# A helical minibinder against a BON domain-containing protein

The starting design is an 89-residue, arginine-rich helical minibinder, and the model cannot confidently place it anywhere on its target, a BON domain-containing protein from a Bacteroidales bacterium.

Target: MKTLKLFSMFVFVLFLGTSITSCKKVSDADLQAEIQEVLATNPDAENVNVTVSDKVVTLTGTVNDDAAKAAIDSIVASIKHVKSVVNELEVVPPAPDYSELDQIIEASLPEILVEYPKLTASVKDGVVTLSGEAKQAEIDSVMKKIQDLNPVDIINETTVK

Starting binder: SHRRRRYRRIFYRFIRLLRRALSGRFDEREIRRILREIDRVIRQAERRDRRLRKKARVVRYFLRMIRRNGPSRFQIRVLIRFLESLAAQ

The predicted pose of the binder on its target:
Amino acid sequence: MKTLKLFSMFVFVLFLGTSITSCKKVSDADLQAEIQEVLATNPDAENVNVTVSDKVVTLTGTVNDDAAKAAIDSIVASIKHVKSVVNELEVVPPAPDYSELDQIIEASLPEILVEYPKLTASVKDGVVTLSGEAKQAEIDSVMKKIQDLNPVDIINETTVK
Amino acid sequence: SHRRRRYRRIFYRFIRLLRRALSGRFDEREIRRILREIDRVIRQAERRDRRLRKKARVVRYFLRMIRRNGPSRFQIRVLIRFLESLAAQ
């Protein structure tokens, strides 16, 4: 009983002492892992790659805008042991999100086309492609209904009969 | 759930009001009043009910489109389809 308690305290003291003395140099690999962990919580850093050499951090990959590029630079530069940051991030704005517009157009096309069985249409990224054959007056009527949905564009691939 | 049943009843009420507007004189002032009430409920549903959120965003986008270039009978028929889809959730 007494020897077990004394051993437990001695081991605890050694563990604390070891923890203190393990404030040794941080390797480049250790620093890289820390930076990656910090950036993992940042949605703007999803496509950011980190490399570390001699405590110099190189950032590569893509970000959405200049604000994200600057913010990630500042975050990484503030991390302990980082000597400097080489920011090679490319700003690539995201593609516009047309998902709501596409859903509206997709839901509307069956009703627009119900009286025109030889016409067909599709939509992608707000661009409607109208195909098939009909009379000019019918094509004009369908085109007007599609225009009322404010598409990005209409590609007319129809044949007049 | 209690919230699902409440929204379902509200959406069916809006569907009935819009169908009545389609079958009679197409009074733009009355229709715009109905659309404002739909917008209020849709904004609430988007914030408070994760199951409805995606479809609520589509309806909000469509209501903005109607404000800019409508209302038309065609747009109201499409809106009814979206409300039916929300009620079925």

All structures and binding effects here are model predictions, and experiments might show something different. Each mutant is built on, and compared with, the best design so far, called the reference. Mutations are always in the binder.

## Helices 3 and 4

The first mutant changes phenylalanine 74 to threonine and arginine 77 to lysine, both in helix 4, where neither has contacts that can be assigned. The pair is predicted to be neutral. There is still no dependable pose, and the start remains the reference.

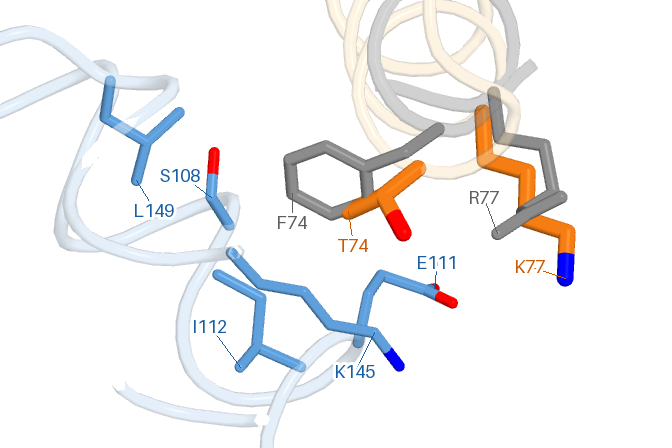
Phenylalanine 74 to threonine and arginine 77 to lysine near target Glu111 and Ile112, with old side chains gray, new ones orange and target residues blue. Here and below, any dashes link polar atoms that lie close in one sampled model; only those that persist from model to model count as bonds in the text.

In helix 3, tyrosine 61, also without a known partner, goes to histidine. The predicted gain is large, and this becomes the reference. The binder now settles against the target, with His61 hydrogen bonding to target Glu100 and packing against Leu101 and Ile104. The smaller, polar ring may suit this meeting of acidic and nonpolar surface better than tyrosine does.

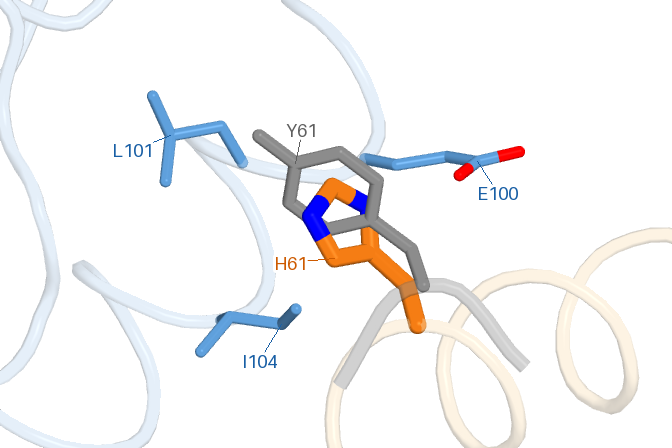
Tyrosine 61 to histidine beside target Glu100, Leu101 and Ile104.

## Around target Asn150 and Ile104

Binder Arg68, in helix 3, only grazes Asn150 in a target loop. Changing arginine 68 to lysine is computed to be strongly unfavorable. The pose becomes uncertain even though the charge is kept, which so faint a contact does not explain.

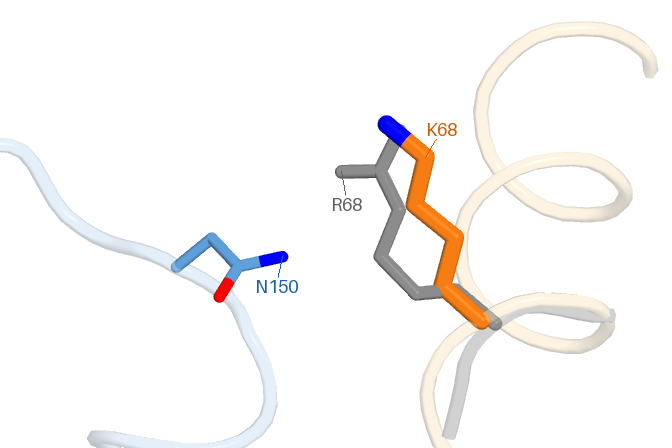
Arginine 68 to lysine near target Asn150.

The next mutant combines phenylalanine 62 to aspartate, phenylalanine 74 to leucine, valine 78 to proline and phenylalanine 82 to histidine. On the target, the two outer positions, 62 and 82, rest on Ile104, with 82 also reaching Ala107; position 74 meets Ile112, and 78 covers Ala107, Ser108 and Glu111. The set is predicted to impair binding severely, leaving no reliable placement. A charge against nonpolar surface and a proline within a helix are both plausible causes.

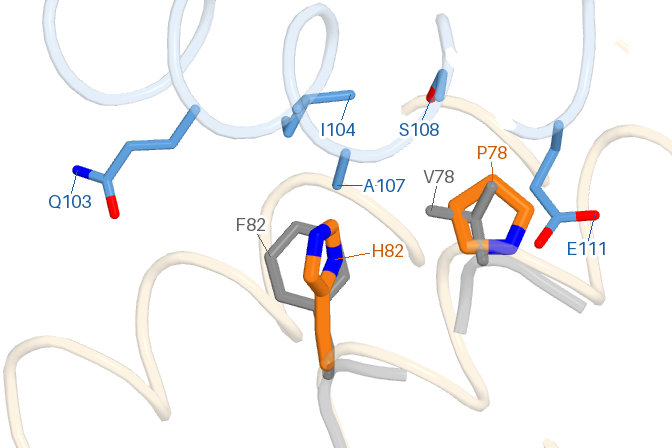
Valine 78 to proline and phenylalanine 82 to histidine, overlaid on the reference pose by target Ile104, Ala107 and Ser108.

Back at the light contact with target Asn150, arginine 68 goes to glutamine. This is a large predicted loss, and the docking is again uncertain. Since neither a charged nor a neutral polar substitute serves, something particular to arginine may matter here.

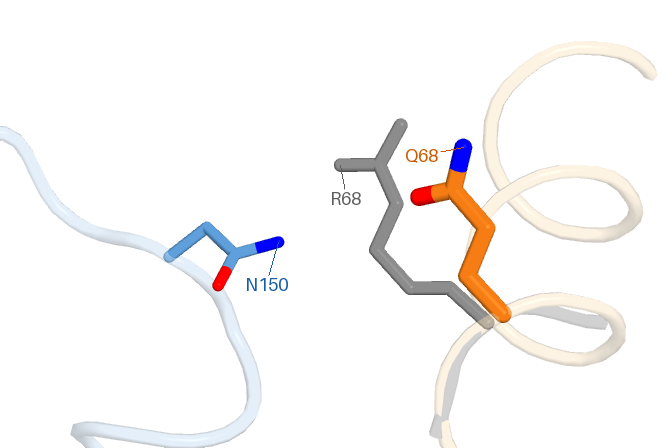
Arginine 68 to glutamine, overlaid on the reference pose by target Asn150.

Phenylalanine 62 to tryptophan comes with arginine 77 to asparagine. The old residues pack on target Ile104 and form a salt bridge with target Glu111, respectively. Together the mutations are predicted to be highly deleterious, and the model loses the pose. The larger ring may crowd the interface, while asparagine cannot supply the charge pair.

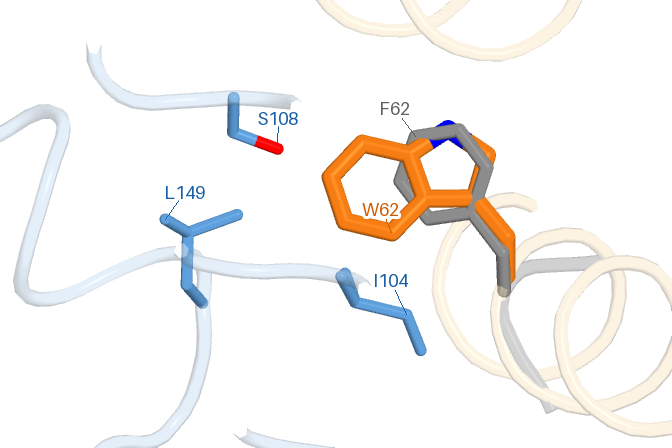
Phenylalanine 62 to tryptophan, overlaid on the reference pose by target Ile104, Ser108 and Leu149.

Another mutant changes histidine 61 to leucine, arginine 68 to serine, phenylalanine 74 to tyrosine and valine 78 to isoleucine. These positions face target Glu100, Asn150, Ile112 and the Ala107 patch, in that order. The result is computed to be very unfavorable, with no settled pose. Losing Arg68 could suffice, though leucine also gives up the hydrogen bond to target Glu100.

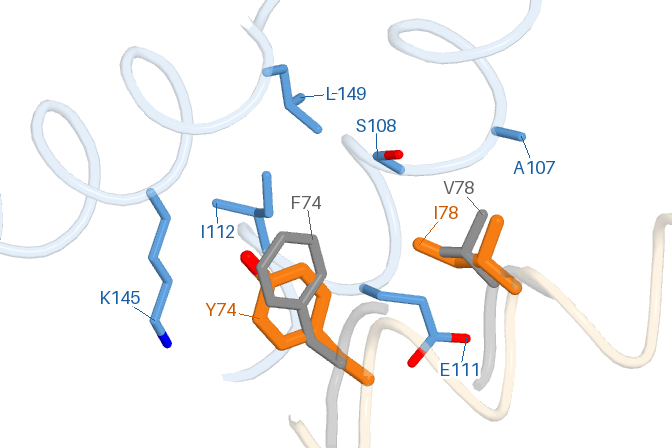
Phenylalanine 74 to tyrosine and valine 78 to isoleucine near target Ala107, Ser108, Glu111 and Ile112.

## From target Ala107 to Ile112

Arginine 57, a helix 3 residue that brushes target Glu100, goes to leucine, while valine 78, over target Ala107 and Ser108, goes to phenylalanine. A large loss is predicted, and the binder has no clear position. Such small target side chains probably bring the helices close together, leaving little room for a ring, but the mutations are not tested separately.

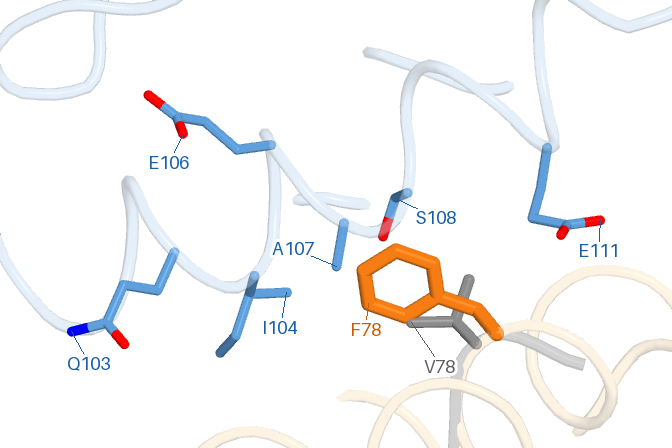
Valine 78 to phenylalanine, overlaid on the reference pose by target Ala107, Ser108 and Glu111.

Arginine 81 to methionine replaces a helix 4 residue that forms a salt bridge with target Glu111. It is predicted to impair binding greatly, and confidence in the pose disappears. Methionine is long but uncharged, which suggests that the positive charge is what counts.

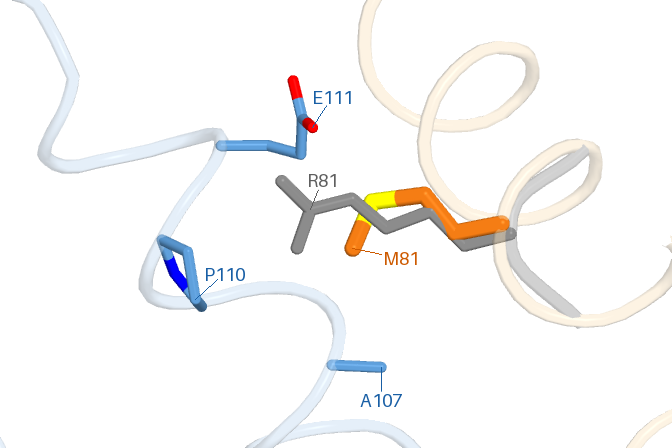
Arginine 81 to methionine, overlaid on the reference pose by target Ala107, Pro110 and Glu111.

Arginine 81 to lysine alters the same salt bridge, this time alongside phenylalanine 74 to leucine at the contact with target Ile112. The pair is predicted to be beneficial and becomes the reference. Lys81 keeps the bridge, and Leu74 packs on both target Glu111 and Ile112, although binder Arg77 loses its packing against that glutamate. Leucine may fit this spot more easily than a ring, but either mutation could account for the gain.

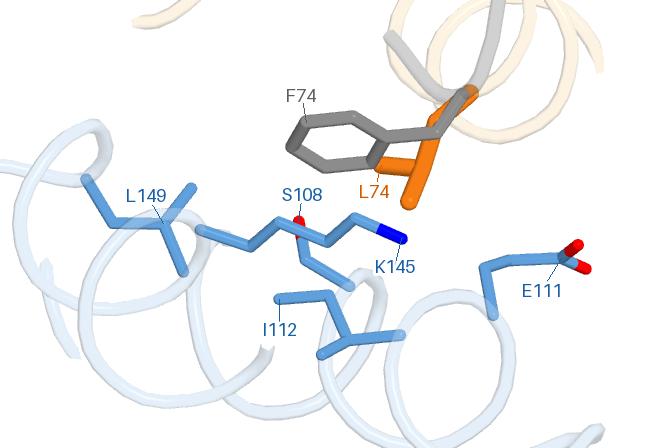
Phenylalanine 74 to leucine near target Ser108, Glu111 and Ile112.

## Target Glu100, Glu111 and Asp148

The following mutant carries histidine 61 to arginine, phenylalanine 62 to leucine, asparagine 69 to arginine and leucine 74 to isoleucine. Beforehand, position 61 hydrogen bonds to target Glu100, 62 lies on Ile104, 69 in helix 3 hydrogen bonds to the Asp148 backbone, and 74 packs on Glu111 and Ile112. The combination is predicted to improve binding and takes over as the reference.

Arg69 keeps the backbone bond, packs and forms a salt bridge with target Asp148, and hydrogen bonds to Asn150. Arg61 retains its packing without the hydrogen bond, Leu62 stays on target Ile104, and Ile74 makes only slight contact. Elsewhere, binder Arg77 packs on target Glu111 again, and binder Phe82 reaches target Gln103. Added positive charge plausibly suits this acidic surface, though the credit cannot be divided from this mutant alone.

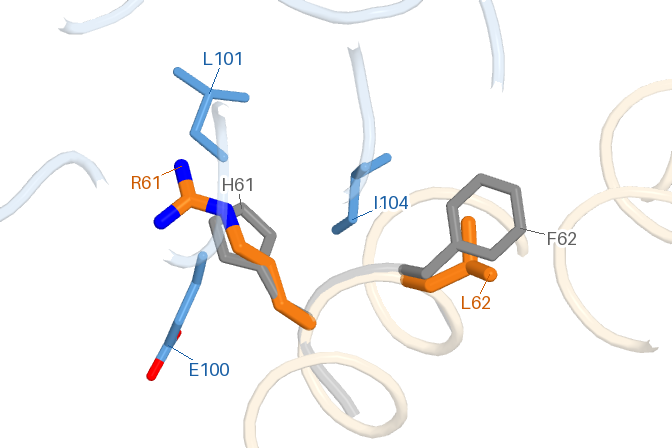
Histidine 61 to arginine and phenylalanine 62 to leucine beside target Glu100, Leu101 and Ile104.

Binder Arg77 and Lys81 both form salt bridges with target Glu111. Changing arginine 77 to methionine and lysine 81 to arginine is computed to be unfavorable. Arg81 keeps its bridge and a hydrogen bond to the target Ala107 backbone but no longer packs on Glu111, while Met77 only packs. The missing charge at 77 may be responsible, and a new bridge from binder Arg57 to target Glu100 does not compensate.

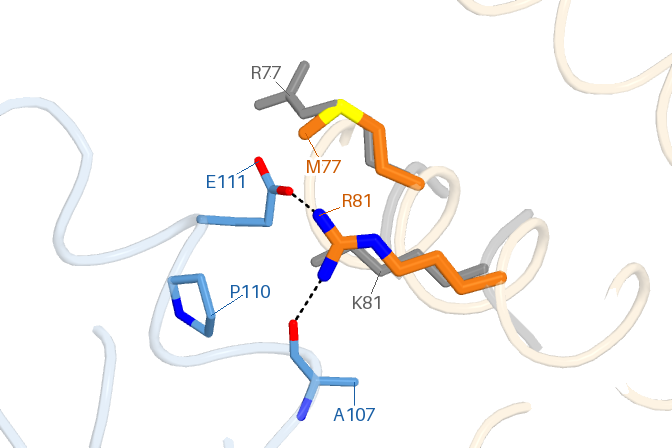
Lysine 81 to arginine and arginine 77 to methionine near target Ala107, Pro110 and Glu111.

Arginine 61, lying across target Glu100, Leu101 and Ile104, returns to histidine on its own. This is predicted to be deleterious. His61 packs on the same residues and even restores the hydrogen bond, so the contacts do not explain the loss. Arginine's charge near the glutamate may be worth more, even without a salt bridge.

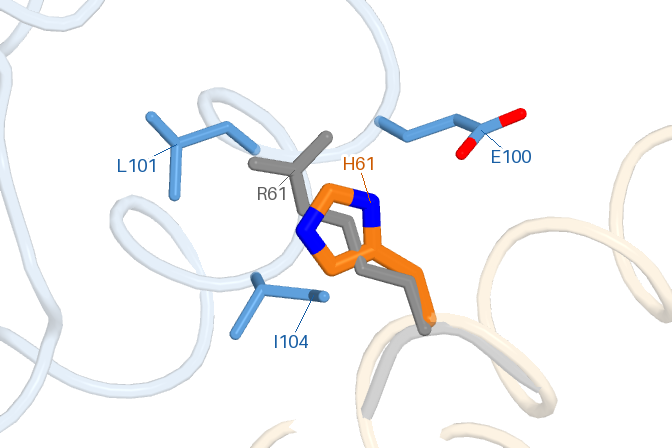
Arginine 61 to histidine beside target Glu100, Leu101 and Ile104.

Arginine 61 to histidine is then paired with arginine 25 to aspartate, in a binder loop with no lasting target contact. The outcome is again a predicted loss. His61 behaves as before and Asp25 finds no partner, while packing on target Glu111 shifts from binder Lys81 to Ile74. The histidine alone could account for the result.

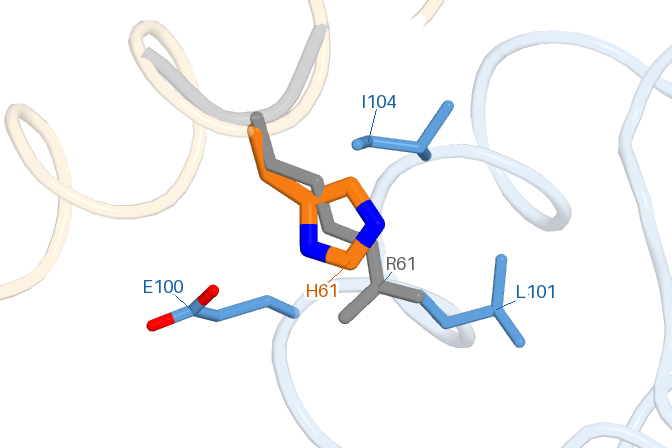
Arginine 61 to histidine, from the mutant that also alters position 25, with target Glu100, Leu101 and Ile104.

## Across the binding face

One mutant joins arginine 69 to leucine, isoleucine 74 to threonine, arginine 77 to leucine and valine 78 to glutamate. The arginines pair with target Asp148 and Glu111, the isoleucine skims Glu111 and Ile112, and the valine sits on Ala107 and Ser108. The set is predicted to be strongly deleterious, with no trustworthy pose. Removing salt bridges while bringing an acid near target Glu111 probably spoils the charge match.

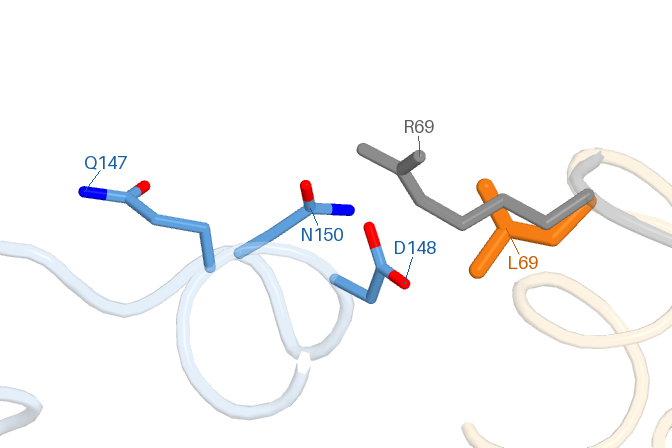
Arginine 69 to leucine, overlaid on the reference pose by target Gln147, Asp148 and Asn150.

Valine 78 to methionine changes only the residue over target Ala107 and Ser108. The predicted loss is large, and the binder can no longer be placed with confidence. Methionine is still nonpolar, so size or shape is the likely problem, consistent with the other substitutions here.

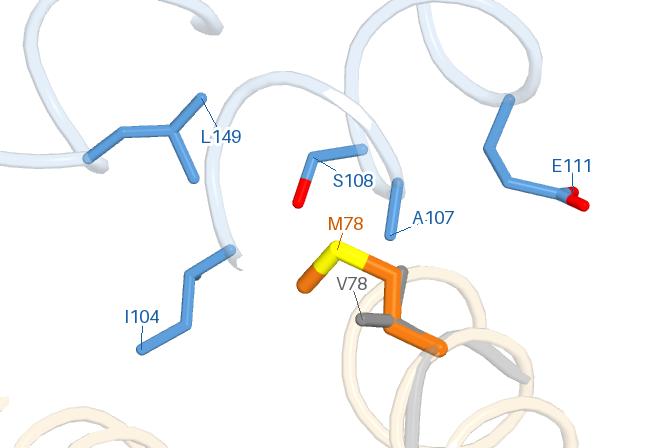
Valine 78 to methionine, overlaid on the reference pose by target Ile104, Ala107 and Ser108.

Arginine 57 to tyrosine is combined with leucine 62 to tryptophan, arginine 68 to leucine and arginine 77 to leucine. Positions 57 and 68 lightly touch target Glu100 and Asn150, 62 packs on Ile104, and 77 bridges to Glu111. This is computed to be highly unfavorable, and the pose is unresolved. Added bulk, the lost bridge or the loss of Arg68 could each contribute.

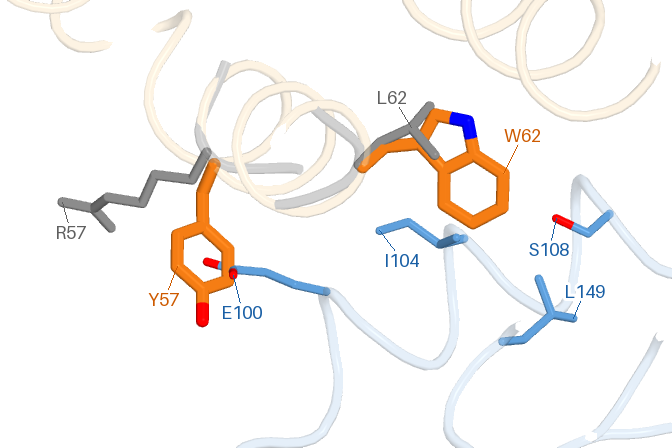
Leucine 62 to tryptophan and arginine 57 to tyrosine, overlaid on the reference pose by target Glu100, Ile104 and Leu149.

## What this target wants

The best design carries Arg61, Leu62, Arg69, Ile74 and Lys81 in place of the starting residues. It is predicted to bind far better than the start, with a confident interface.

Final binder: SHRRRRYRRIFYRFIRLLRRALSGRFDEREIRRILREIDRVIRQAERRDRRLRKKARVVRRLLRMIRRRGPSRIQIRVLIKFLESLAAQ

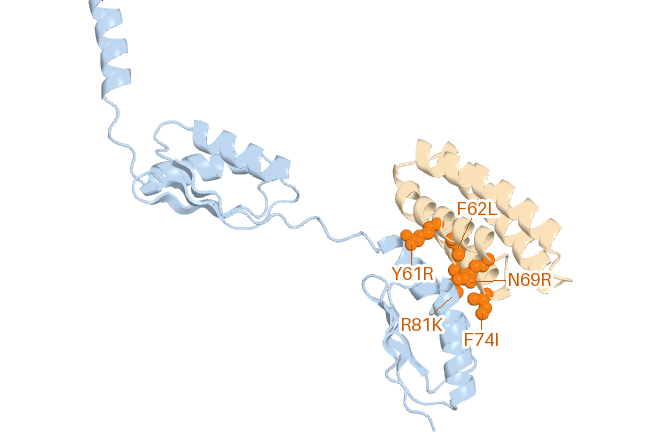
The final complex, with the target pale blue, the binder pale orange and side chains that differ from the start as orange spheres.

The predictions favor a nonpolar center on binder helices 3 and 4. Binder Val58, Leu62, Met65 and Phe82 gather around target Ile104, with Met65 also reaching Leu149, and compact binder Val78 sits over target Ala107 and Ser108. Position 74 accepts leucine or isoleucine in the favored designs.

Around that center, they favor long, positive side chains: Arg61 by target Glu100, Arg69 at target Asp148 and Asn150, and Arg77 and Lys81 at target Glu111. Binder Lys55 adds a hydrogen bond to target Gln103.

They disfavor tyrosine at 61, a longer side chain at 78, removing the charge at 81, and replacing Arg68, however slight its contact looks. Tryptophan or aspartate at 62 and uncharged residues at 77 also look worth avoiding, though that evidence comes only from combined mutations.